Mutating a nanobody against 8-oxo-dGTP diphosphatase

Target, a bacterial 8-oxo-dGTP diphosphatase: MGHDDSAAATTRRVHVVAAVIHDGSRLLACRRRRDLSAGGRWEFPGGKVEPGEDAVEALRREIGEELGVDISVGSPLVRSGTVVAATLIDLECRWARLNGPAPTRSSDHDRLRWVDRDELSGFDWCTPDLDAVALLRDGALAPD

Starting nanobody, numbered sequentially along the chain: EVQLVESGGGLVQAGGSLRLSCVASGIDVGSSLLAWYRQPPGNERDWVATIAKSGIYYADSVKGRFTVSRDNAKNTLYLQMNSLEPEDTATYYCWDYTNKIWGQGTLVTVSS

Here is the predicted structure of the unmutated complex.
Amino acid sequence: MGHDDSAAATTRRVHVVAAVIHDGSRLLACRRRRDLSAGGRWEFPGGKVEPGEDAVEALRREIGEELGVDISVGSPLVRSGTVVAATLIDLECRWARLNGPAPTRSSDHDRLRWVDRDELSGFDWCTPDLDAVALLRDGALAPD
Amino acid sequence: EVQLVESGGGLVQAGGSLRLSCVASGIDVGSSLLAWYRQPPGNERDWVATIAKSGIYYADSVKGRFTVSRDNAKNTLYLQMNSLEPEDTATYYCWDYTNKIWGQGTLVTVSS
Repeated sequence: MGHDDSAAATTRRVHVVAAVIHDGSRLLACRRRRDLSAGGRWEFPGGKVEPGEDAVEALRREIGEELGVDISVGSPLVRSGTVVAATLIDLECRWARLNGPAPTRSSDHDRLRWVDRDELSGFDWCTPDLDAVALLRDGALAPD
Repeated sequence: EVQLVESGGGLVQAGGSLRLSCVASGIDVGSSLLAWYRQPPGNERDWVATIAKSGIYYADSVKGRFTVSRDNAKNTLYLQMNSLEPEDTATYYCWDYTNKIWGQGTLVTVSS
């Protein structure tokens, strides 16, 4: 009953948002540049929520900065915590749609792939993304 | 045809408990990917919980207070809501990911 208070007292918490950008049945997966932490692993693109932002604002900003595109941010898919190097990564994954052409470049990623759900298990995902990946493999679809 | 019918909503005092039901037809609740969402008055629909093959997932705002379960014999998904707060006031919806079907919703009002 008091374990949430314990987590706040013992581990740094960082609120991160990620976009599950979908086009039909396909999803945009991004591989982190090798010179970054967890380099070479795959993720849904996003970043930290800054002071004064809500999750939607943060996600639009991060996708704009990293991929150079605008998105319509939808409902949450899942939000879950992962401890990485004494930091609790509190990852909020949200559905998103492109408002224009698909991205071809990223400041933080060296590969961008549109993938089908049956391909997801073939990728080496960052640990915080695994709950979203599991739900997507189970067949989760955007409710919007 | 797939249908989801929510019930069990109503008026409850803060700190109280309520159990919502989602009765399904046209699918097997025991093997389906299903979720609870809620829409507070004047706000967007927000995710509450998902029950999947891979596990049961909860929004941070409801963890420890809400529990999803199912009764396969009754083909029913449940949401047990404990320690209710006024911010839990919303219309609660069942969602079937595979068929993209919403229920009609059931209103929960939590008063001080």

All structures and binding effects described here were computed, and none was measured.

Trial 1. Ser54Lys changed a CDR2 residue that hydrogen-bonded to target Asp138 through both backbone and side chain. Predicted binding was much weaker, and the starting design was kept. The variant had no reliable placement on the target. Lysine could in principle pair with aspartate, but it may have been too long to replace serine's close hydrogen bonds.

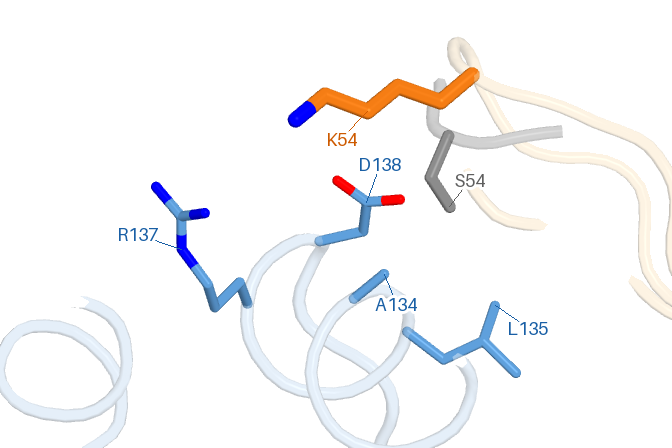
Ser54Lys overlaid on the earlier pose near Leu135, Arg137 and Asp138, with the old side chain gray, the new one orange and target residues blue. The close-ups each come from a single predicted structure, whose polar contacts are dashed; some don't hold up in repeat predictions, and the text doesn't count them.

Trial 2. Ile56Val/Thr98Arg altered a CDR2 residue with no consistent target contact and a CDR3 residue that grazed target Leu141. Predicted affinity rose, and this became the best design so far. Arg98 formed a salt bridge with target Asp138, hydrogen-bonded to its backbone and lay against Gly139, while Val56 made no lasting contact. Binder Tyr57 gained a hydrogen bond to target Asp131, although Ser54 lost its bonds to Asp138. The new charge pair was a plausible cause, but the mutations were not tested separately.

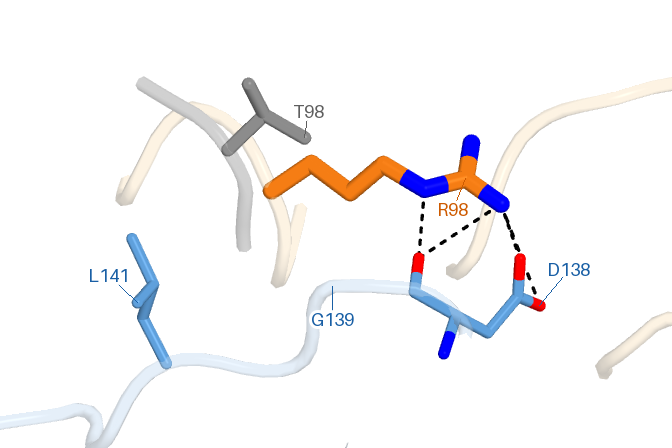
Thr98Arg with target Asp138, Gly139 and Leu141.

Trial 3. Arg98Asn replaced the arginine paired with target Asp138. Computed binding went down sharply, so Arg98 stayed. Asparagine made only a hydrogen bond to the backbone of target Gly139, and binder Tyr57 lost its contacts with target Ser80 and its bond to Asp131. A short, neutral side chain apparently could not substitute for arginine's reach and charge.

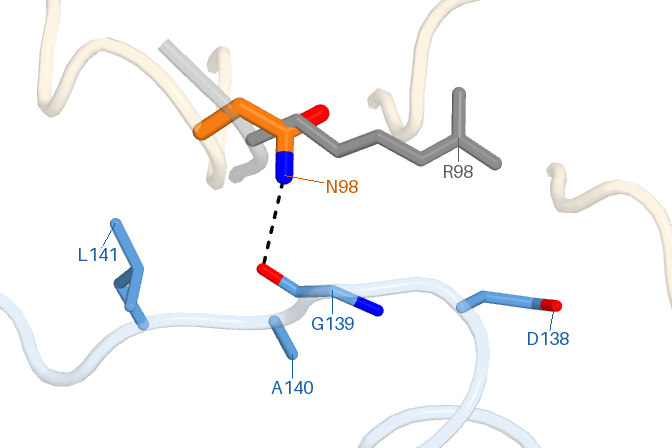
Arg98Asn with target residues Asp138 to Leu141.

Trial 4. Tyr57Gly removed a CDR2 ring that rested on target Val78, Ser80, Asp131 and Leu135 and hydrogen-bonded to Asp131. The mutation was expected to hurt badly and was dropped. No dependable complex emerged, probably because glycine supplied neither the packing surface nor the hydroxyl.

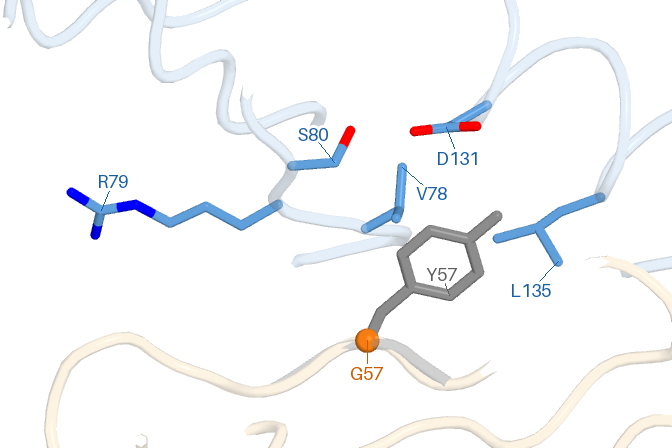
Tyr57Gly overlaid on the earlier pose, with target Val78, Ser80, Asp131 and Leu135.

Trial 5. Tyr57Phe kept that ring and removed only the hydroxyl, the likely partner of target Asp131. Predicted affinity fell steeply, and tyrosine was retained. The binding pose was again uncertain, suggesting that a ring alone was insufficient beside this acidic residue.

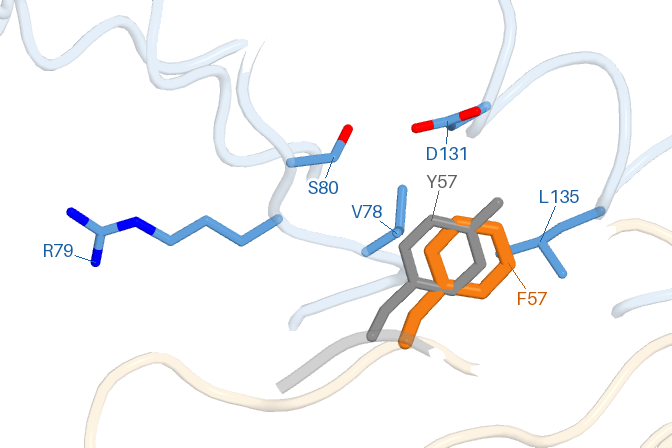
Tyr57Phe with target Val78, Ser80, Asp131 and Leu135.

Trial 6. Lys100Gln changed a CDR3 residue that lay against target Leu141. Predicted binding was far weaker than for the best design so far, which stood. The variant could not be placed with confidence. Lysine's long hydrocarbon stem may have suited the leucine, and its charge the target's acidic C-terminus.

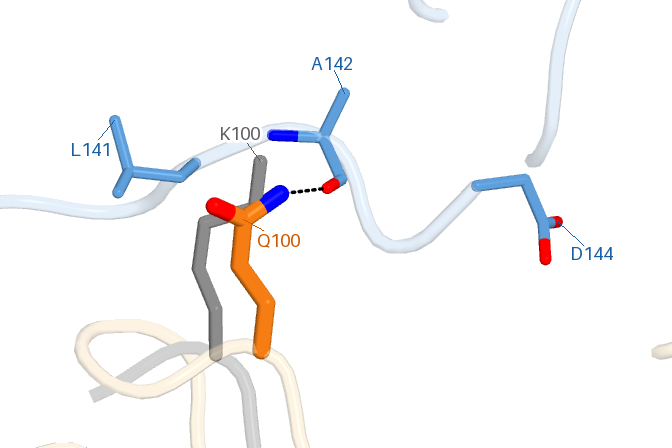
Lys100Gln with target Leu141, Ala142 and Asp144.

Trial 7. Thr50Trp/Arg98Leu enlarged a CDR2 residue that brushed target Leu77 and Leu135 and replaced the arginine bridging to Asp138. Computed binding dropped a long way, and neither mutation was kept. No trustworthy pose was found. Crowding by tryptophan, loss of the salt bridge, or both could have been responsible.

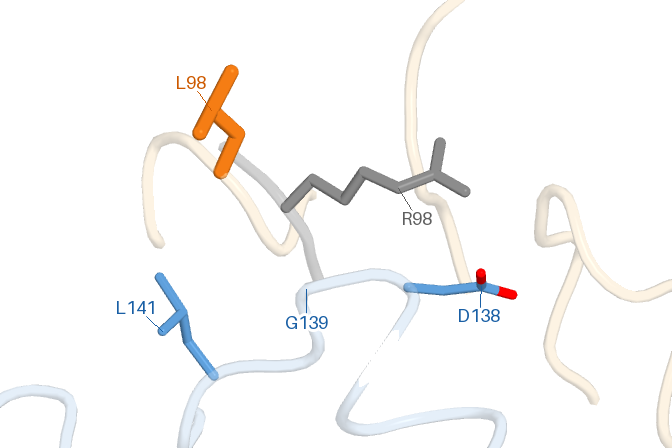
Arg98Leu with target Asp138, Gly139 and Leu141.

Trial 8. Lys53Ala shortened a CDR2 residue that only skimmed target Asp138. Predicted affinity rose greatly, making this the best design so far. Alanine touched Asp138 just as lightly, so the contacts did not explain the gain. The lysine had formed no salt bridge, and a small residue may simply have suited the loop better.

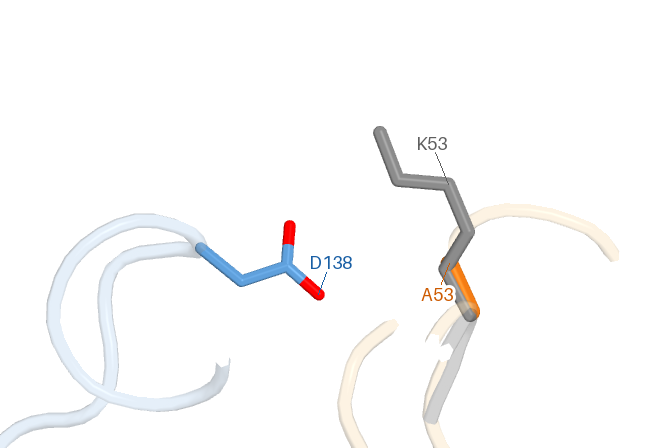
Lys53Ala with target Asp138.

Trial 9. Tyr97Val changed a CDR3 residue that packed against target Leu77 and Ala140 and shared a backbone-to-backbone hydrogen bond with Leu141. The result was much weaker predicted binding, and the mutation was discarded. With no reliable pose, the cause was unclear. Valine branches close to the main chain and may have disturbed the backbone pairing.

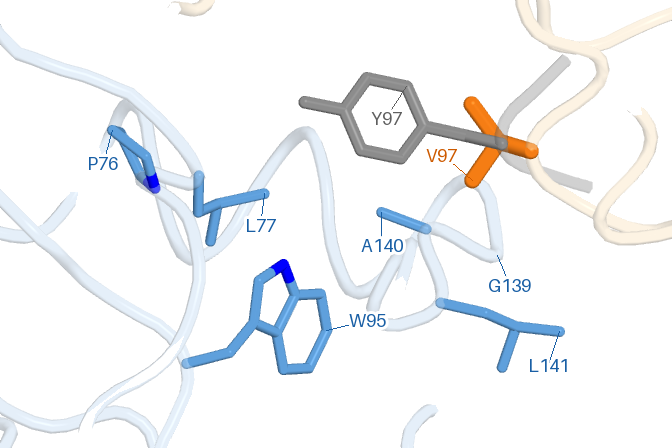
Tyr97Val with target Pro76, Leu77, Ala140 and Leu141.

Trial 10. Leu33Pro/Arg98Lys altered a CDR1 leucine resting on target Asp138 and Ala140, along with the arginine bound to Asp138. Together they were expected to hurt considerably, and both were left behind. The model settled on no convincing complex. Proline may have distorted the backbone, and lysine, though positive, lacks arginine's broad hydrogen-bonding head. Their effects could not be separated.

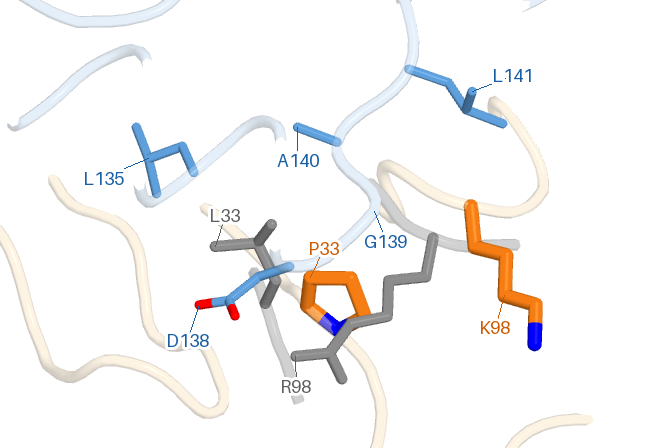
Leu33Pro/Arg98Lys with target Leu135, Asp138, Gly139 and Ala140.

Trial 11. Thr50Leu/Arg98Gln changed the threonine in light contact with target Leu77 and Leu135 and the arginine paired with Asp138. Computed binding went down heavily, leaving the best design so far unchanged. The pose was unreliable. As in trial 7, a larger residue at binder position 50 came with loss of the charge at 98, so neither could be blamed alone.

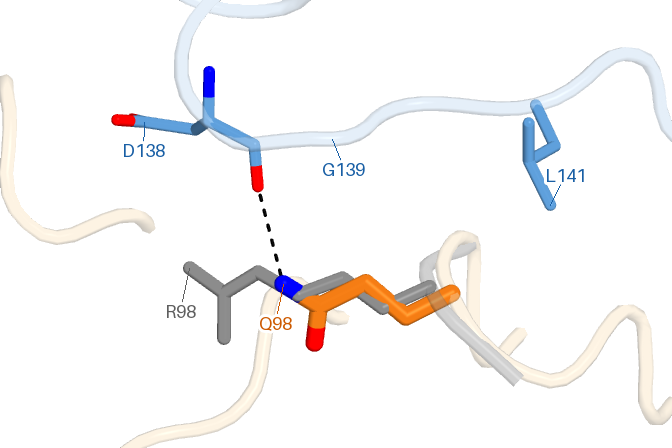
Arg98Gln with target Asp138, Gly139 and Leu141.

Trial 12. Tyr97Ser returned to the tyrosine that lay on target Leu77 and Ala140 and paired with the Leu141 backbone. Predicted binding was stronger, and this became the best design so far. Serine gave up the ring's packing but kept the backbone pairing and added a second hydrogen bond to the Leu141 backbone. Binder Tyr37 lost a bond to target Ser75. The ring was evidently dispensable when replaced by a small hydroxyl able to bond to the main chain, something valine could not offer.

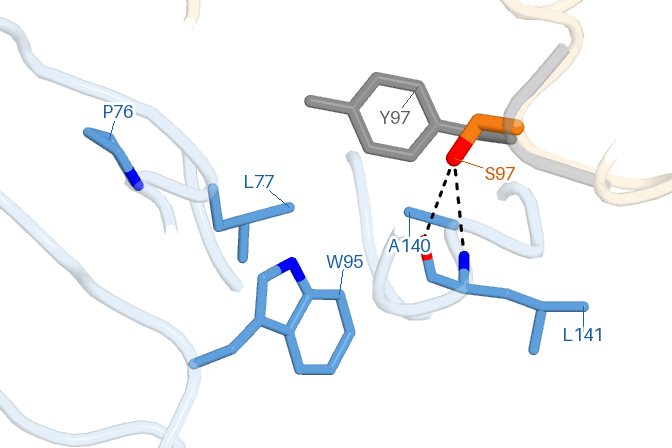
Tyr97Ser with target Pro76, Leu77, Ala140 and Leu141.

Trial 13. Leu33Trp enlarged the CDR1 residue lying against target Asp138 and Ala140. Predicted affinity fell markedly, so leucine stayed. No credible pose was obtained, perhaps because the indole was too bulky for the space beside this stretch of the target.

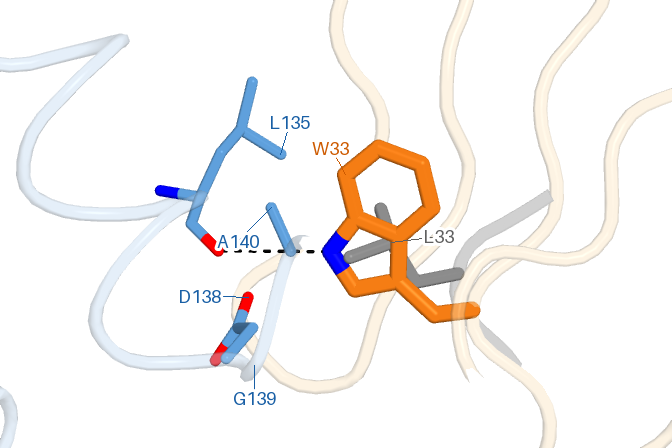
Leu33Trp with target Leu135, Asp138, Gly139 and Ala140.

Trial 14. Tyr57Arg replaced the ring spanning target Val78, Ser80, Asp131 and Leu135 and its hydrogen bond to Asp131. Computed binding went down substantially, and the mutation was set aside. Arg57 formed a salt bridge with Asp131 and still touched Leu135, but no longer covered Val78 or Ser80. Binder Glu44 gained a salt bridge with target Arg94, while Arg98 lost its own with Asp138. The new charge pairs apparently did not make up for the lost packing and the broken bridge.

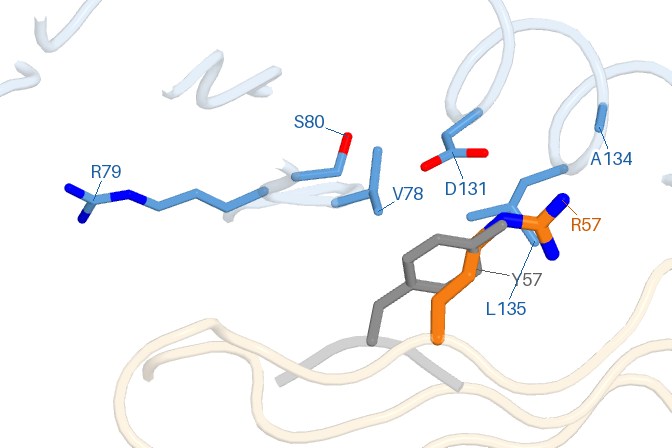
Tyr57Arg with target Val78, Ser80, Asp131 and Leu135.

Trial 15. Arg98Tyr exchanged the arginine that engaged target Asp138 and Gly139. This was expected to hurt severely, and arginine was kept. Tyrosine preserved the hydrogen bond to the Asp138 backbone and the Gly139 contact, but not the salt bridge. Binder Ser54 regained its bonds to Asp138, whereas Tyr57 lost its bond to target Asp131 and Ser97 its backbone pairing with Leu141. As with asparagine, losing the charge seemed to unsettle other parts of the interface.

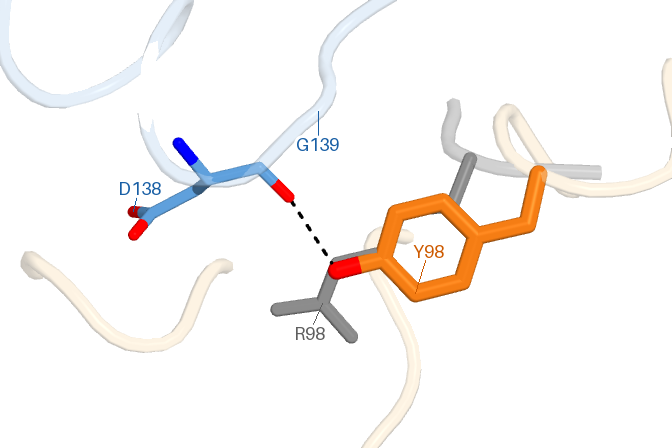
Arg98Tyr with target Asp138 and Gly139.

Trial 16. Ala53Gly/Ser54Gln changed two CDR2 residues, the first grazing target Asp138 and the second Ala134 and Leu135. Predicted binding was weaker, and the pair was not adopted. Both positions remained in marginal contact, with Gln54 also brushing target Asp131. The contacts offered no clear explanation, though glycine may have loosened the loop.

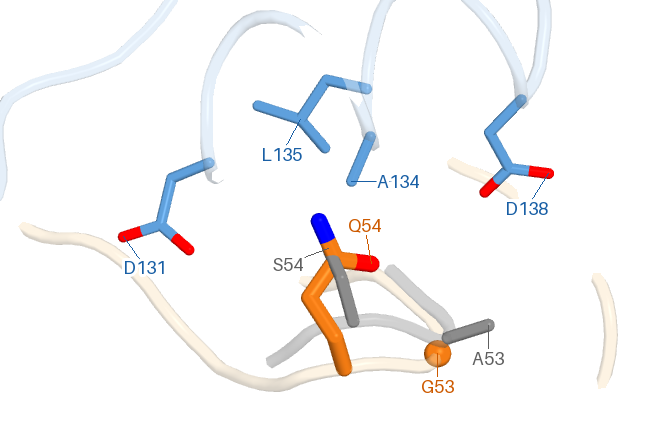
Ala53Gly/Ser54Gln with target Asp131, Ala134, Leu135 and Asp138.

The best design overall came from trial 12 and carried Lys53Ala/Ile56Val/Tyr97Ser/Thr98Arg. Its predicted binding was much stronger than that of the starting design, and its interface was modelled with confidence.

Final sequence: EVQLVESGGGLVQAGGSLRLSCVASGIDVGSSLLAWYRQPPGNERDWVATIAASGVYYADSVKGRFTVSRDNAKNTLYLQMNSLEPEDTATYYCWDSRNKIWGQGTLVTVSS

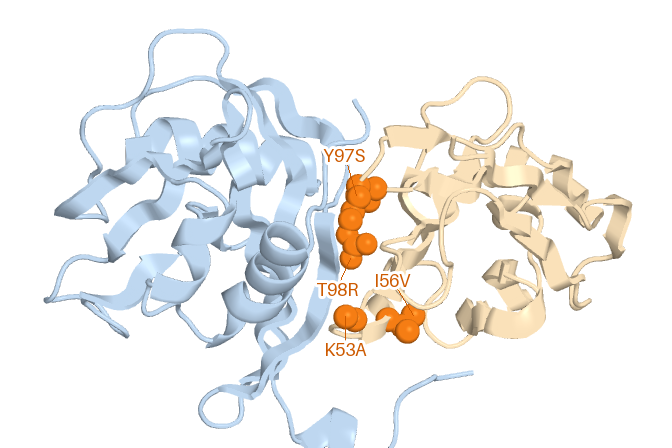
The final complex, with the target pale blue, the binder pale orange and side chains that differ from the start shown as orange spheres.

The predictions favored a binder that held the target's C-terminal stretch with CDR3. That meant arginine at binder position 98 for the side chain and backbone of target Asp138, serine at 97 for the Leu141 backbone, and lysine at 100 to lie against Leu141 and hydrogen-bond to the Ala142 backbone. In CDR2, they favored tyrosine at 57, with its ring across target Val78, Ser80 and Leu135 and its hydroxyl available to Asp131, and a small alanine at 53. Leucine suited binder position 33, against target Asp138 and Ala140. Binder aromatics that were never varied completed the interface, with Tyr37, Trp95 and Trp102 on target Pro143, and Trp47 on Pro76 and Val78.

The predictions argued against neutral residues at binder positions 98 and 100, glycine, phenylalanine or arginine at 57, valine at 97 and tryptophan at 33. Longer side chains at 54 and larger ones at 50 also fared poorly, although only Ser54Lys was tested alone. Positive charge near the target's aspartates was not favored in itself: it appeared useful where it formed a salt bridge while leaving the main packing contacts in place.